A flat, greasy surface is a familiar target for a small helical binder, and a charged one can be met with opposite charges. This site on bacterial glucose-6-phosphate isomerase, an enzyme of sugar metabolism, is both at once. Oily and aromatic side chains sit on its strands and on one helix, while lysines and acidic residues crowd around them, often side by side. A binder has to bury grease in the right places and put each charge beside the right partner.

The structures and outcomes described here were all computed, not measured; they are likely, but nobody has verified them.

The target sequence: MDIRFLNDTKKVLYDQKWAKNAHNFELYYMDRGLDKKDELRYDITIIPSRMLGKEFVKTKGHEHIGEYGEGYMVLQGQAIYLMQKYAKAQVQDIYAVKAKKGDVVIIPPYYGHVSINPSNKTLKMANWVSEKCRACYGLFEKKQGACYYFTKSGWIKNKKYKNIPKLRFEKPLKNITKAGMAKLVDA

The starting 66-residue minibinder: MDDDDALAQSDEVRLAILNIMIAFAREQMAAEGIPDDPSSAGDPLYRWYRFLLAVRRKVVRRMRRR

Predicted starting complex, target first:
């Protein structure tokens, strides 16, 4: 069980005044590499509901080194996955997917992402990714997160990015069988 | 983690997730005009798709040996 503490994420948060004075509490939990068969790594992440000042709790966010995609499934609670493609010093694309228990969300190659818990319930999610995929946090640390923040007042642009496209929404996928889902969520 | 978590990540579940990811990759390739053939070998989306197919072949082979 890896633990992400607040101090590990302060650089990417919307509410910097809040973050400056906040205690360094446990933010979210990760069990990485629960299964690595066939070079496909299986991980579990648990994100308790919380406000980080005015912003909903989120992962630090990262891009993949080497152009790998990733699959997520919500096992408990609700998530918003924010996908950002950044190249040539510009945001090339930005979109969000709202997901609930049983939904599958794909992070395409070339996209970085942030996982947000927008609800008052604990978020539990699974992911599948190539074992060769490595995370790069540099962009999000340099730019104080992705180009949008999700706050109690709604979506807010991050002005450290220029020419931010309008945020669009895409639907999750739902094609896993009920039997397969039950094994994942009731385990 | 316990034995129930190991059972939850069964080959049946892995196959189901792989099929979803493969279908998504194929749809994205079509939308971007990336053919499903070796001419696409330089494209990261195609390489990720091919990785998923290779993993699926291993899972199916393992399930058939049971």
């Amino acid at each position: 069980m890896d633990i992400r503490f607040l101090n590990d994420t302060k650089k990417v948060l919307y509410d910097q005044k809040w973050a400056k004075n906040a205690h360094n509490f446990e933010l979210y939990y990760m069990d990485r590499g629960l299964d690595k068969k066939d070079e496909l790594r299986y991980d579990i992440t648990i994100i308790p509901s919380r406000m980080l000042g005015k912003e909903f709790v989120k992962t630090k966010g990262h891009e993949h080194i080497g152009e790998y995609g990733e699959g997520y499934m919500v096992l408990q609670g609700q998530a918003i996955y924010l996908m950002q493609k950044y190249a040539k010093a510009q945001v090339q694309d930005i979109y969000a997917v709202k997901a609930k228990k049983g939904d599958v969300v794909i992070i395409p190659p070339y996209y970085g992402h942030v996982s947000i818990n927008p609800s008052n319930k604990t978020l539990k999610m699974a992911n599948w990714v190539s074992e060769k995929c490595r995370a790069c946090y540099g962009l999000f640390e340099k730019k104080q997160g992705a180009c949008y923040y999700f706050t109690k007042s709604g979506w807010i642009k991050n002005k450290k990015y220029k020419n931010i496209p309008k945020l669009r929404f895409e639907k999750p996928l739902k094609n896993i069988t009920k039997a397969g889902m039950a094994k994942l969520v009731d385990a | 983690m316990d034995d129930d978590d190991a059972l939850a990540q069964s080959d049946e579940v892995r196959l189901a997730i792989l099929n979803i990811m493969i279908a998504f990759a194929r749809e994205q390739m079509a939308a971007e005009g990336i053919p499903d053939d070796p001419s696409s070998a330089g494209d990261p989306l195609y390489r990720w798709y091919r990785f998923l197919l290779a993993v699926r072949r291993k899972v199916v082979r393992r399930m058939r040996r049971r």

In the starting model, helix 2 of the binder ran along the oily strands, near the target's V104, I106 and W128. Helix 3 lay over the loops around the target's E67 to G69 and P109, and reached the charged stretch from D35 to E39.

## F51E

This mutation replaced a helix 3 phenylalanine with glutamate. The complex formed by the target and the binder bearing F51E was predicted to be tighter than with the starting design, so this mutant became the best design so far. F51 had rested against the target's E39, L40 and S130; E51 instead made a hydrogen bond to S130. Elsewhere, the binder's L7 now touched M181 and its D43 bonded to Y110. A likely reason is that S130 gives a polar side chain a partner that phenylalanine cannot use.

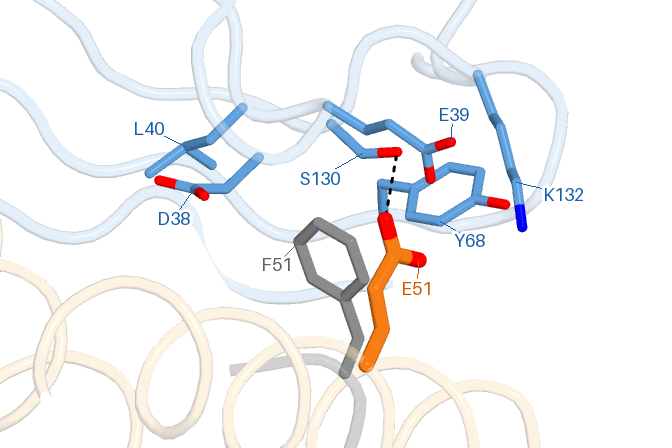
Close-up of F51E, with the old side chain gray, the new one orange and target residues including E39, L40 and S130 blue. The close-ups each come from a single predicted structure, whose polar contacts are dashed; the text counts only contacts that most of the models share.

## A8L with M21S

These two mutations fell on helix 1 and helix 2. Scored the double mutant; predicted verdict: inconsequential, with the best design so far unchanged. A8 had touched the target's Y42, whereas L8 reached I44, L75 and K124, and its backbone bonded to Y42. M21 had only brushed its neighbors, and S21 did little more. The whole binder also shifted, and Q9 lost its contact with Y42. Perhaps the new oily contacts were offset by those lost, though the pair cannot be separated.

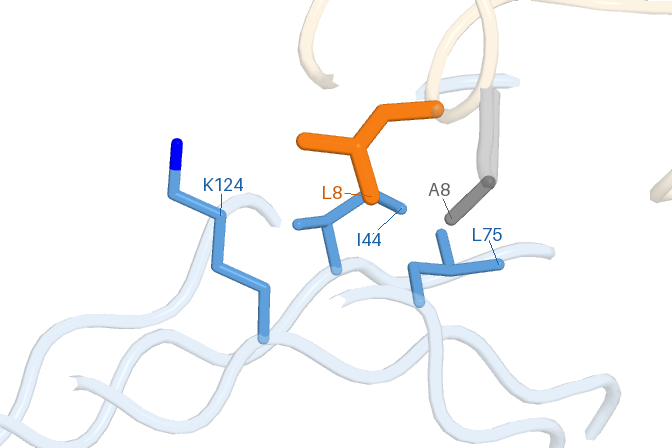
Close-up of A8L beside the target's I44, L75 and K124, with the old binder laid onto the new pose.

## D4V with I17W

Here a helix 1 aspartate became valine and a helix 2 isoleucine became tryptophan. Predicted effect of the pair: strongly unfavorable for binding, so it was not carried forward. D4 had formed a salt bridge with the target's K101, which V4 could only touch. I17 had nestled against V104 and W128; W17 met L40, E70, G71 and W128 instead. Losing a charge pair and forcing in a bulkier ring may both have hurt, but this mutant cannot say which mattered more.

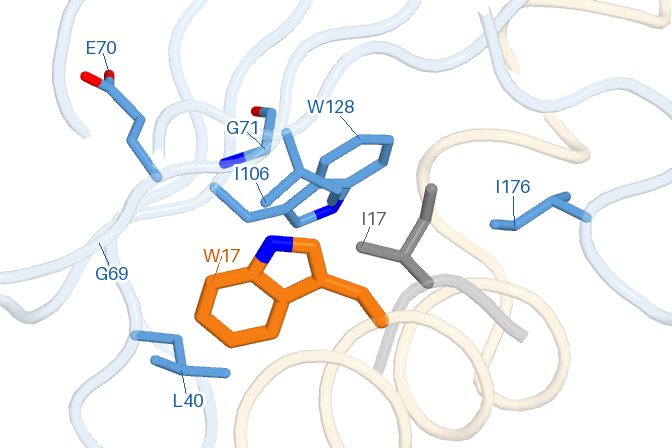
Close-up of I17W near the target's L40, E70, G71 and W128.

## A16V

This mutation added a little oily bulk to helix 2. The complex with A16V was predicted to be no different from the one with the best design so far, which stayed in place. A16 had grazed the target's I176 and L184; V16 lay more firmly against both and also met M181. The surroundings are oily, so valine is at home there, but the contacts do not explain why the extra touch brought no predicted gain.

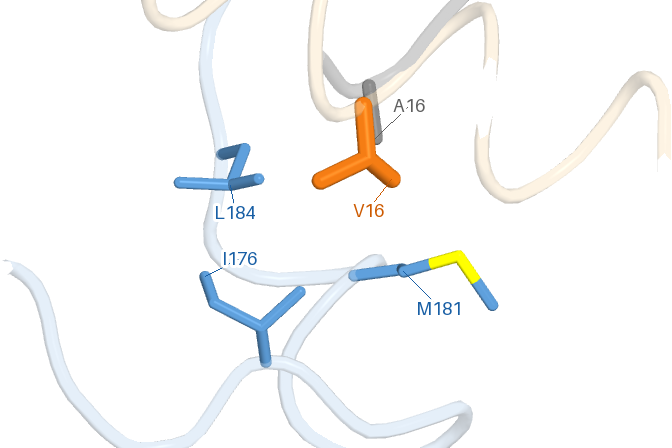
Close-up of A16V with the target's I176, M181 and L184.

## D11P

D11 sits on helix 2, and this mutation made it proline. Scored the mutant; predicted verdict: detrimental, by a wide margin, and the best design so far was kept. D11 had held a salt bridge with the target's K37, while P11 had no lasting contact with the target. The pose moved, and D43 lost its bond to Y110. Proline carries no charge to offer a lysine, and it also fits poorly within most helices, so either could plausibly be behind the result.

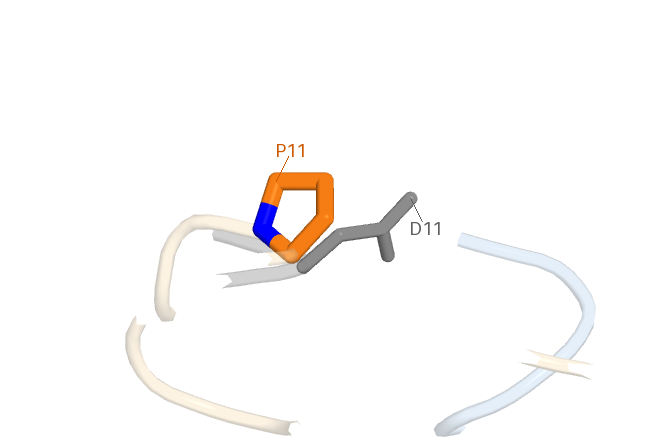
Close-up of D11P, with the old binder laid onto the new pose and no target residue near enough to draw.

## D4E

This mutation lengthened the acid on helix 1 by one carbon. Predicted effect: neutral for binding, with the best design so far unchanged. D4 had paired with the target's K101, and E4 formed the same salt bridge. The charge probably matters more here than the exact length of the side chain carrying it.

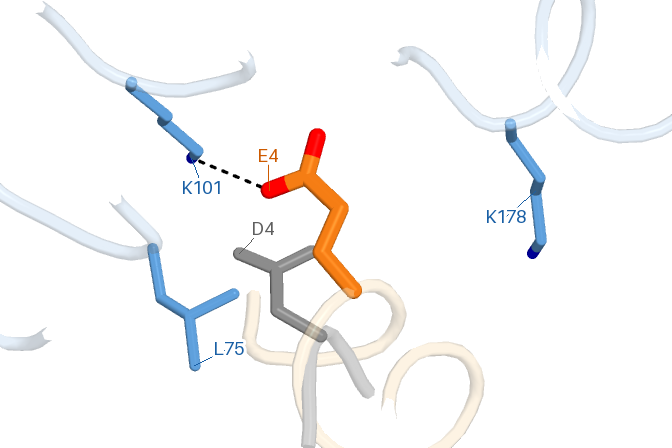
Close-up of D4E near the target's L75, K101 and K178.

## E12D with R14F

Both mutations were on helix 2. The complex formed by the target and this double mutant was predicted to be much looser than with the best design so far, which remained the reference. E12 had touched the target's V185, and the shorter D12 had no steady contact. R14 had formed a salt bridge with D35 and a hydrogen bond to the backbone of L40; F14 lay against K37, L40 and W128. Phenylalanine cannot replace a positive charge beside an acid, which may be part of the cause.

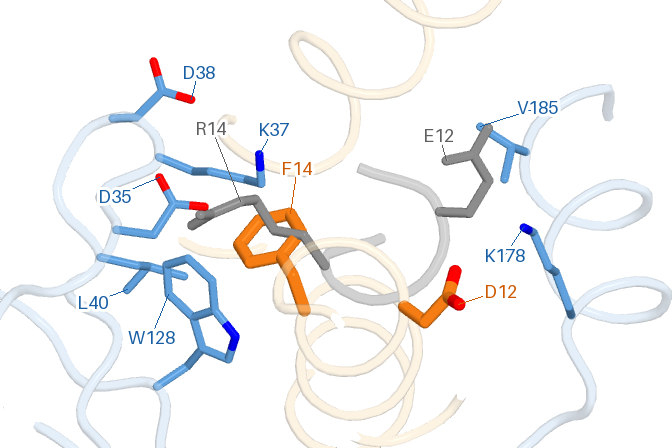
Close-up of R14F and E12D with target residues including D35, K37, L40, W128 and V185.

## I17F

Position 17 came up again, this time alone, with phenylalanine replacing isoleucine. Scored the mutant; predicted verdict: strongly detrimental, so I17 stayed. I17 had sat against the target's V104 and W128, while F17 met G71, Y72, M73 and W128. The binder's D4 and D5 lost their salt bridges with K101 and K124. The space may suit isoleucine better than a larger ring, since a greasy residue was still present.

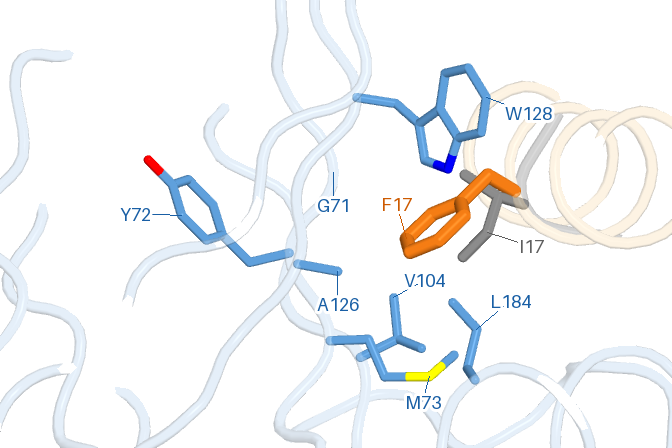
Close-up of I17F near the target's G71, Y72, M73, V104 and W128.

## E51L

This mutation returned an oily side chain to position 51 on helix 3. Predicted effect: strongly unfavorable for binding, and E51 was retained. E51 had bonded to the target's S130, whereas L51 merely skimmed E39 and S130. D43 also lost its bond to Y110. Leucine cannot form the side-chain hydrogen bond that glutamate made, a plausible reason for the drop.

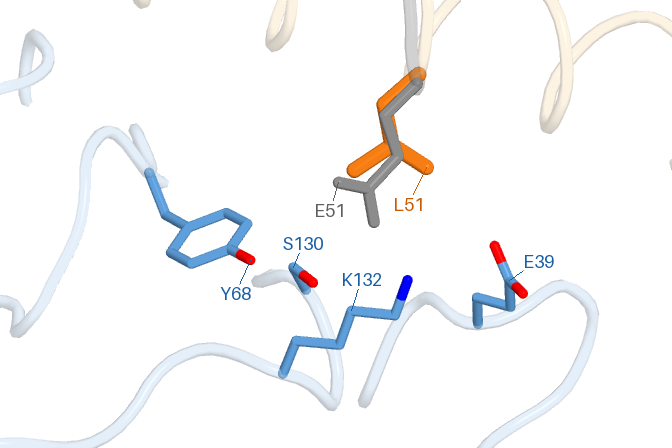
Close-up of E51L beside the target's E39, Y68, S130 and K132.

## D11S with M21Q

This pair put two polar, uncharged residues on helix 2. The complex with the double mutant was predicted to be much looser than with the best design so far, which was kept. D11 had paired with the target's K37, and M21 had brushed E70, G71, I106 and W128. The model could not place the mutant reliably, so its new contacts cannot be read. Serine's missing negative charge is one possible factor, but the two mutations remain entangled.

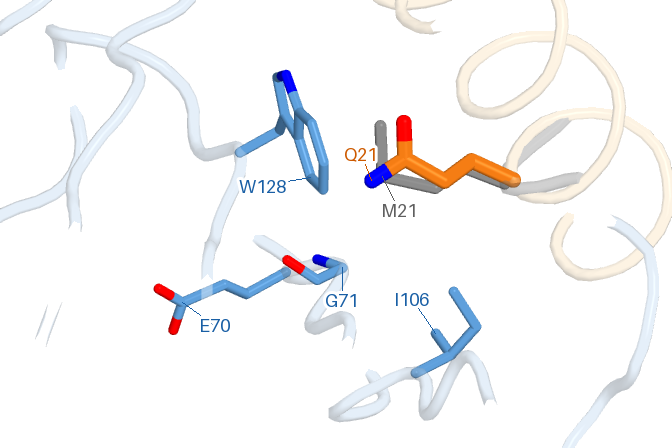
Close-up of M21Q near the target's E70, G71, I106 and W128, with the mutant laid onto the earlier design's pose.

## N19D

This helix 2 mutation swapped a neutral polar residue for an acid. Scored the mutant; predicted verdict: beneficial, and it became the best design so far. Neither N19 nor D19 had a steady contact with the target. Elsewhere, D4 touched K178, while R14 gained a salt bridge with D38 and a hydrogen bond to the backbone of K37. How a residue away from the interface would lead to those changes is not clear from the contacts.

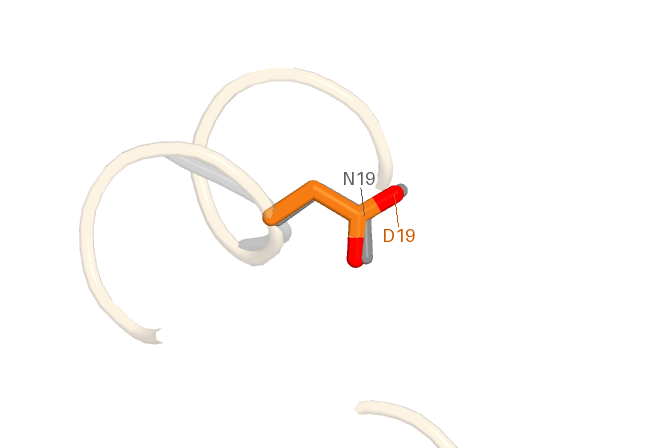
Close-up of N19D, where no target residue is near enough to draw.

## L7R

L7 sits on helix 1, and this mutation made it arginine. Predicted effect: unfavorable for binding, so L7 stayed. L7 had rested against the target's K178, M181, A182 and V185, while R7 kept no steady contact with the target. A positive charge probably has little to gain in an oily patch that also contains a lysine.

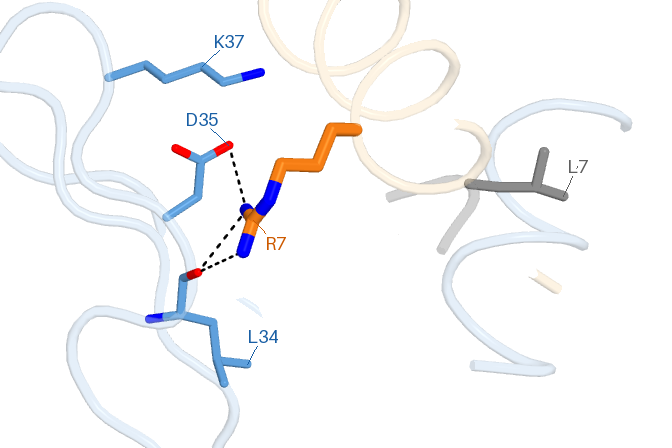
Close-up of L7R, with the old binder laid onto the new pose and the target's L34, D35 and K37 drawn.

## P44A with V59A

Both mutations trimmed helix 3. The complex formed by the target and this double mutant was predicted to be tighter than with the running best, and the pair was carried forward as the new best design so far. P44 had touched the target's E67 and Y110; A44 kept both contacts and added a backbone hydrogen bond to Y110. V59 had lain against D38, which A59 hardly reached. Unlike proline, alanine has a backbone NH free for hydrogen bonding, which may have helped, but V59A was never tested apart from it.

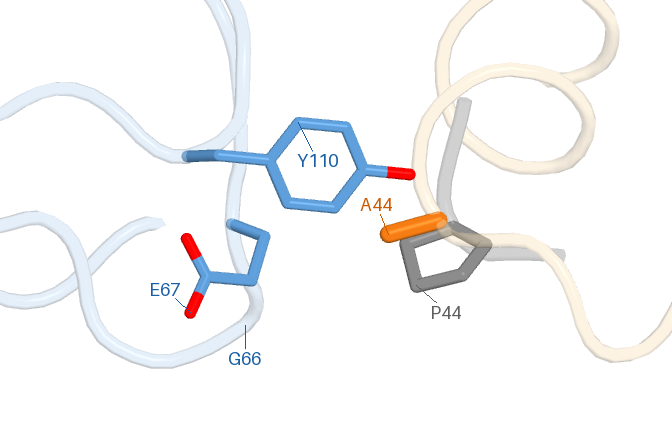
Close-up of P44A with the target's G66, E67 and Y110.

## I20L with A44E

One mutation reshaped an oily residue on helix 2, and the other put an acid at position 44. Scored the double mutant; predicted verdict: detrimental, leaving the best design so far in place. I20 had touched the target's V104, I106 and K174, but L20 kept only V104. A44 lost its backbone bond to Y110, and E44 sat against E67. Two acids side by side would tend to repel, a possible contributor, though I20L may have cost something too.

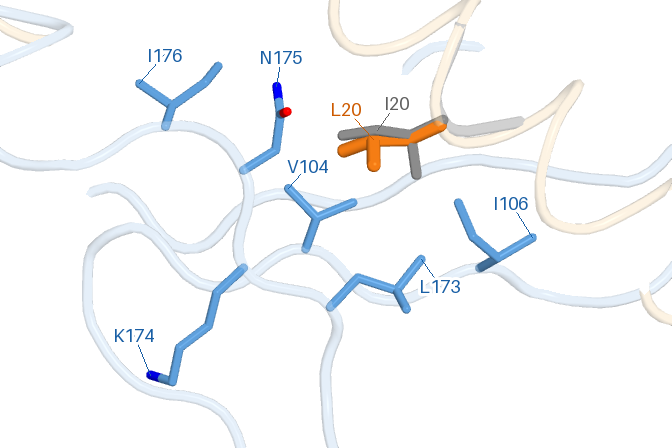
Close-up of I20L near the target's V104, I106 and K174.

## L7I with W48I

These mutations put isoleucine on helix 1 and helix 3. Predicted effect: strongly unfavorable for binding, and both original residues were kept. L7 had lain against the target's K178, M181, A182 and V185. W48 had covered Y68, G69 and P109 and bonded to the backbone of G69. The mutant had no trustworthy modelled placement. Isoleucine cannot make tryptophan's side-chain hydrogen bond, which may be part of the loss.

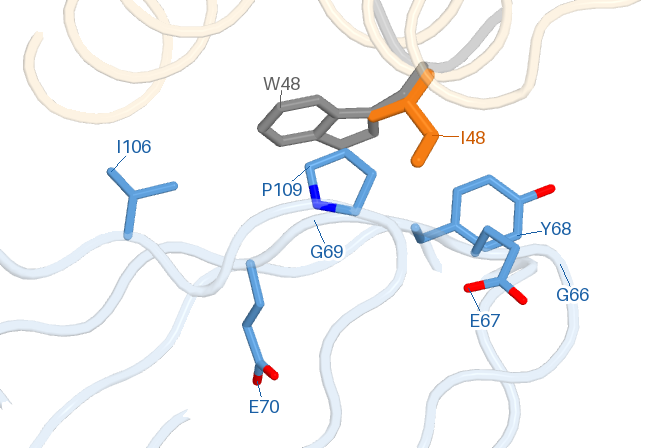
Close-up of W48I near the target's Y68, G69 and P109, with the mutant laid onto the earlier design's pose.

## A8Y with M21I

Positions 8 and 21 changed together once more. The complex with this double mutant was predicted to be much looser than with the best design so far, which stood. A8 had touched the target's L75; Y8 reached Y42, L75 and M181. M21 had grazed several residues, and I21 settled against G71. Meanwhile D4 lost its salt bridge with K101, and I17 lost V104. Tyrosine's bulk may have disturbed these neighbors, but M21I could share the blame.

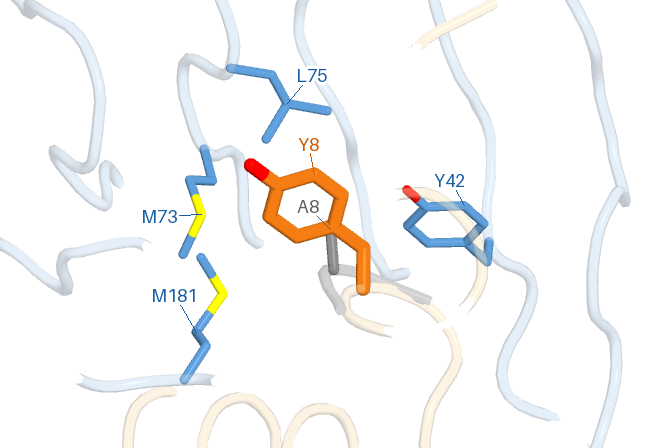
Close-up of A8Y with the target's Y42, M73, L75 and M181.

## R14Y

This mutation put an aromatic residue at position 14 on helix 2. Scored the mutant; predicted verdict: strongly detrimental, so R14 stayed. R14 had salt bridges with the target's D35 and D38 and hydrogen bonds to the backbones of K37 and L40. Y14 kept a hydrogen bond to D38 and lay against K37, L40 and W128. Tyrosine can share a hydrogen bond but normally carries no positive charge, a likely reason for the loss.

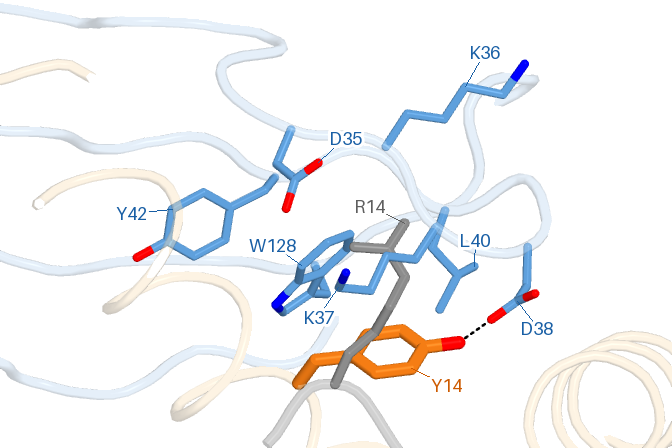
Close-up of R14Y among the target's D35, K37, D38, L40 and W128.

## The final design

The overall best was the mutant carrying F51E, N19D, P44A and V59A, predicted to be far better than the start.

The final sequence: MDDDDALAQSDEVRLAILDIMIAFAREQMAAEGIPDDPSSAGDALYRWYRELLAVRRKAVRRMRRR

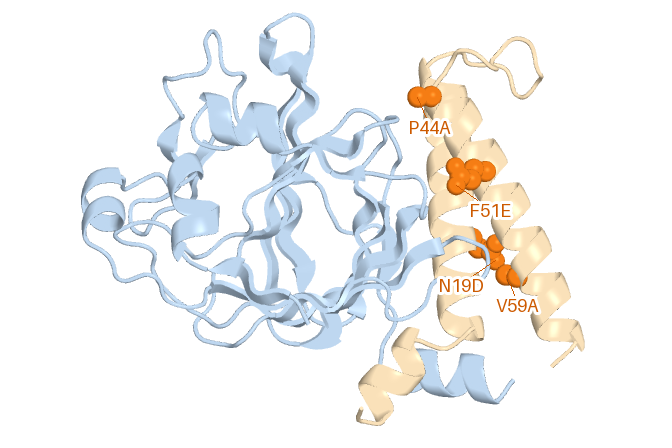
The whole final complex, with the target pale blue, the binder pale orange and the side chains that differ from the start shown as orange spheres.

## What this target wants from a binder

The predictions favor a binder that matches charges around the rim and keeps its oily residues modest in size. Position 14 calls for arginine, facing the target's D35 and D38; both aromatic replacements fared badly, though one came with E12D. Position 11 favors an acid for K37, and position 4 an acid for K101, where aspartate and glutamate did equally well.

In the oily middle, position 17 favors isoleucine over larger rings. Position 7 favors leucine over arginine, while the case against isoleucine is clouded by W48I. Position 16 accepts alanine or valine. W48 appears valuable for its contacts with Y68, G69 and P109, but was never tested alone. Positions 8 and 21 were only changed together or alongside others, so their preferences remain open.

On helix 3, position 51 favors glutamate, which can bond to S130, over phenylalanine or leucine. Position 44 seems to suit small alanine, with an acid near E67 best avoided, though both of those mutations had company. The gain from N19D is a reminder that a residue out of the target's reach can still matter to the prediction.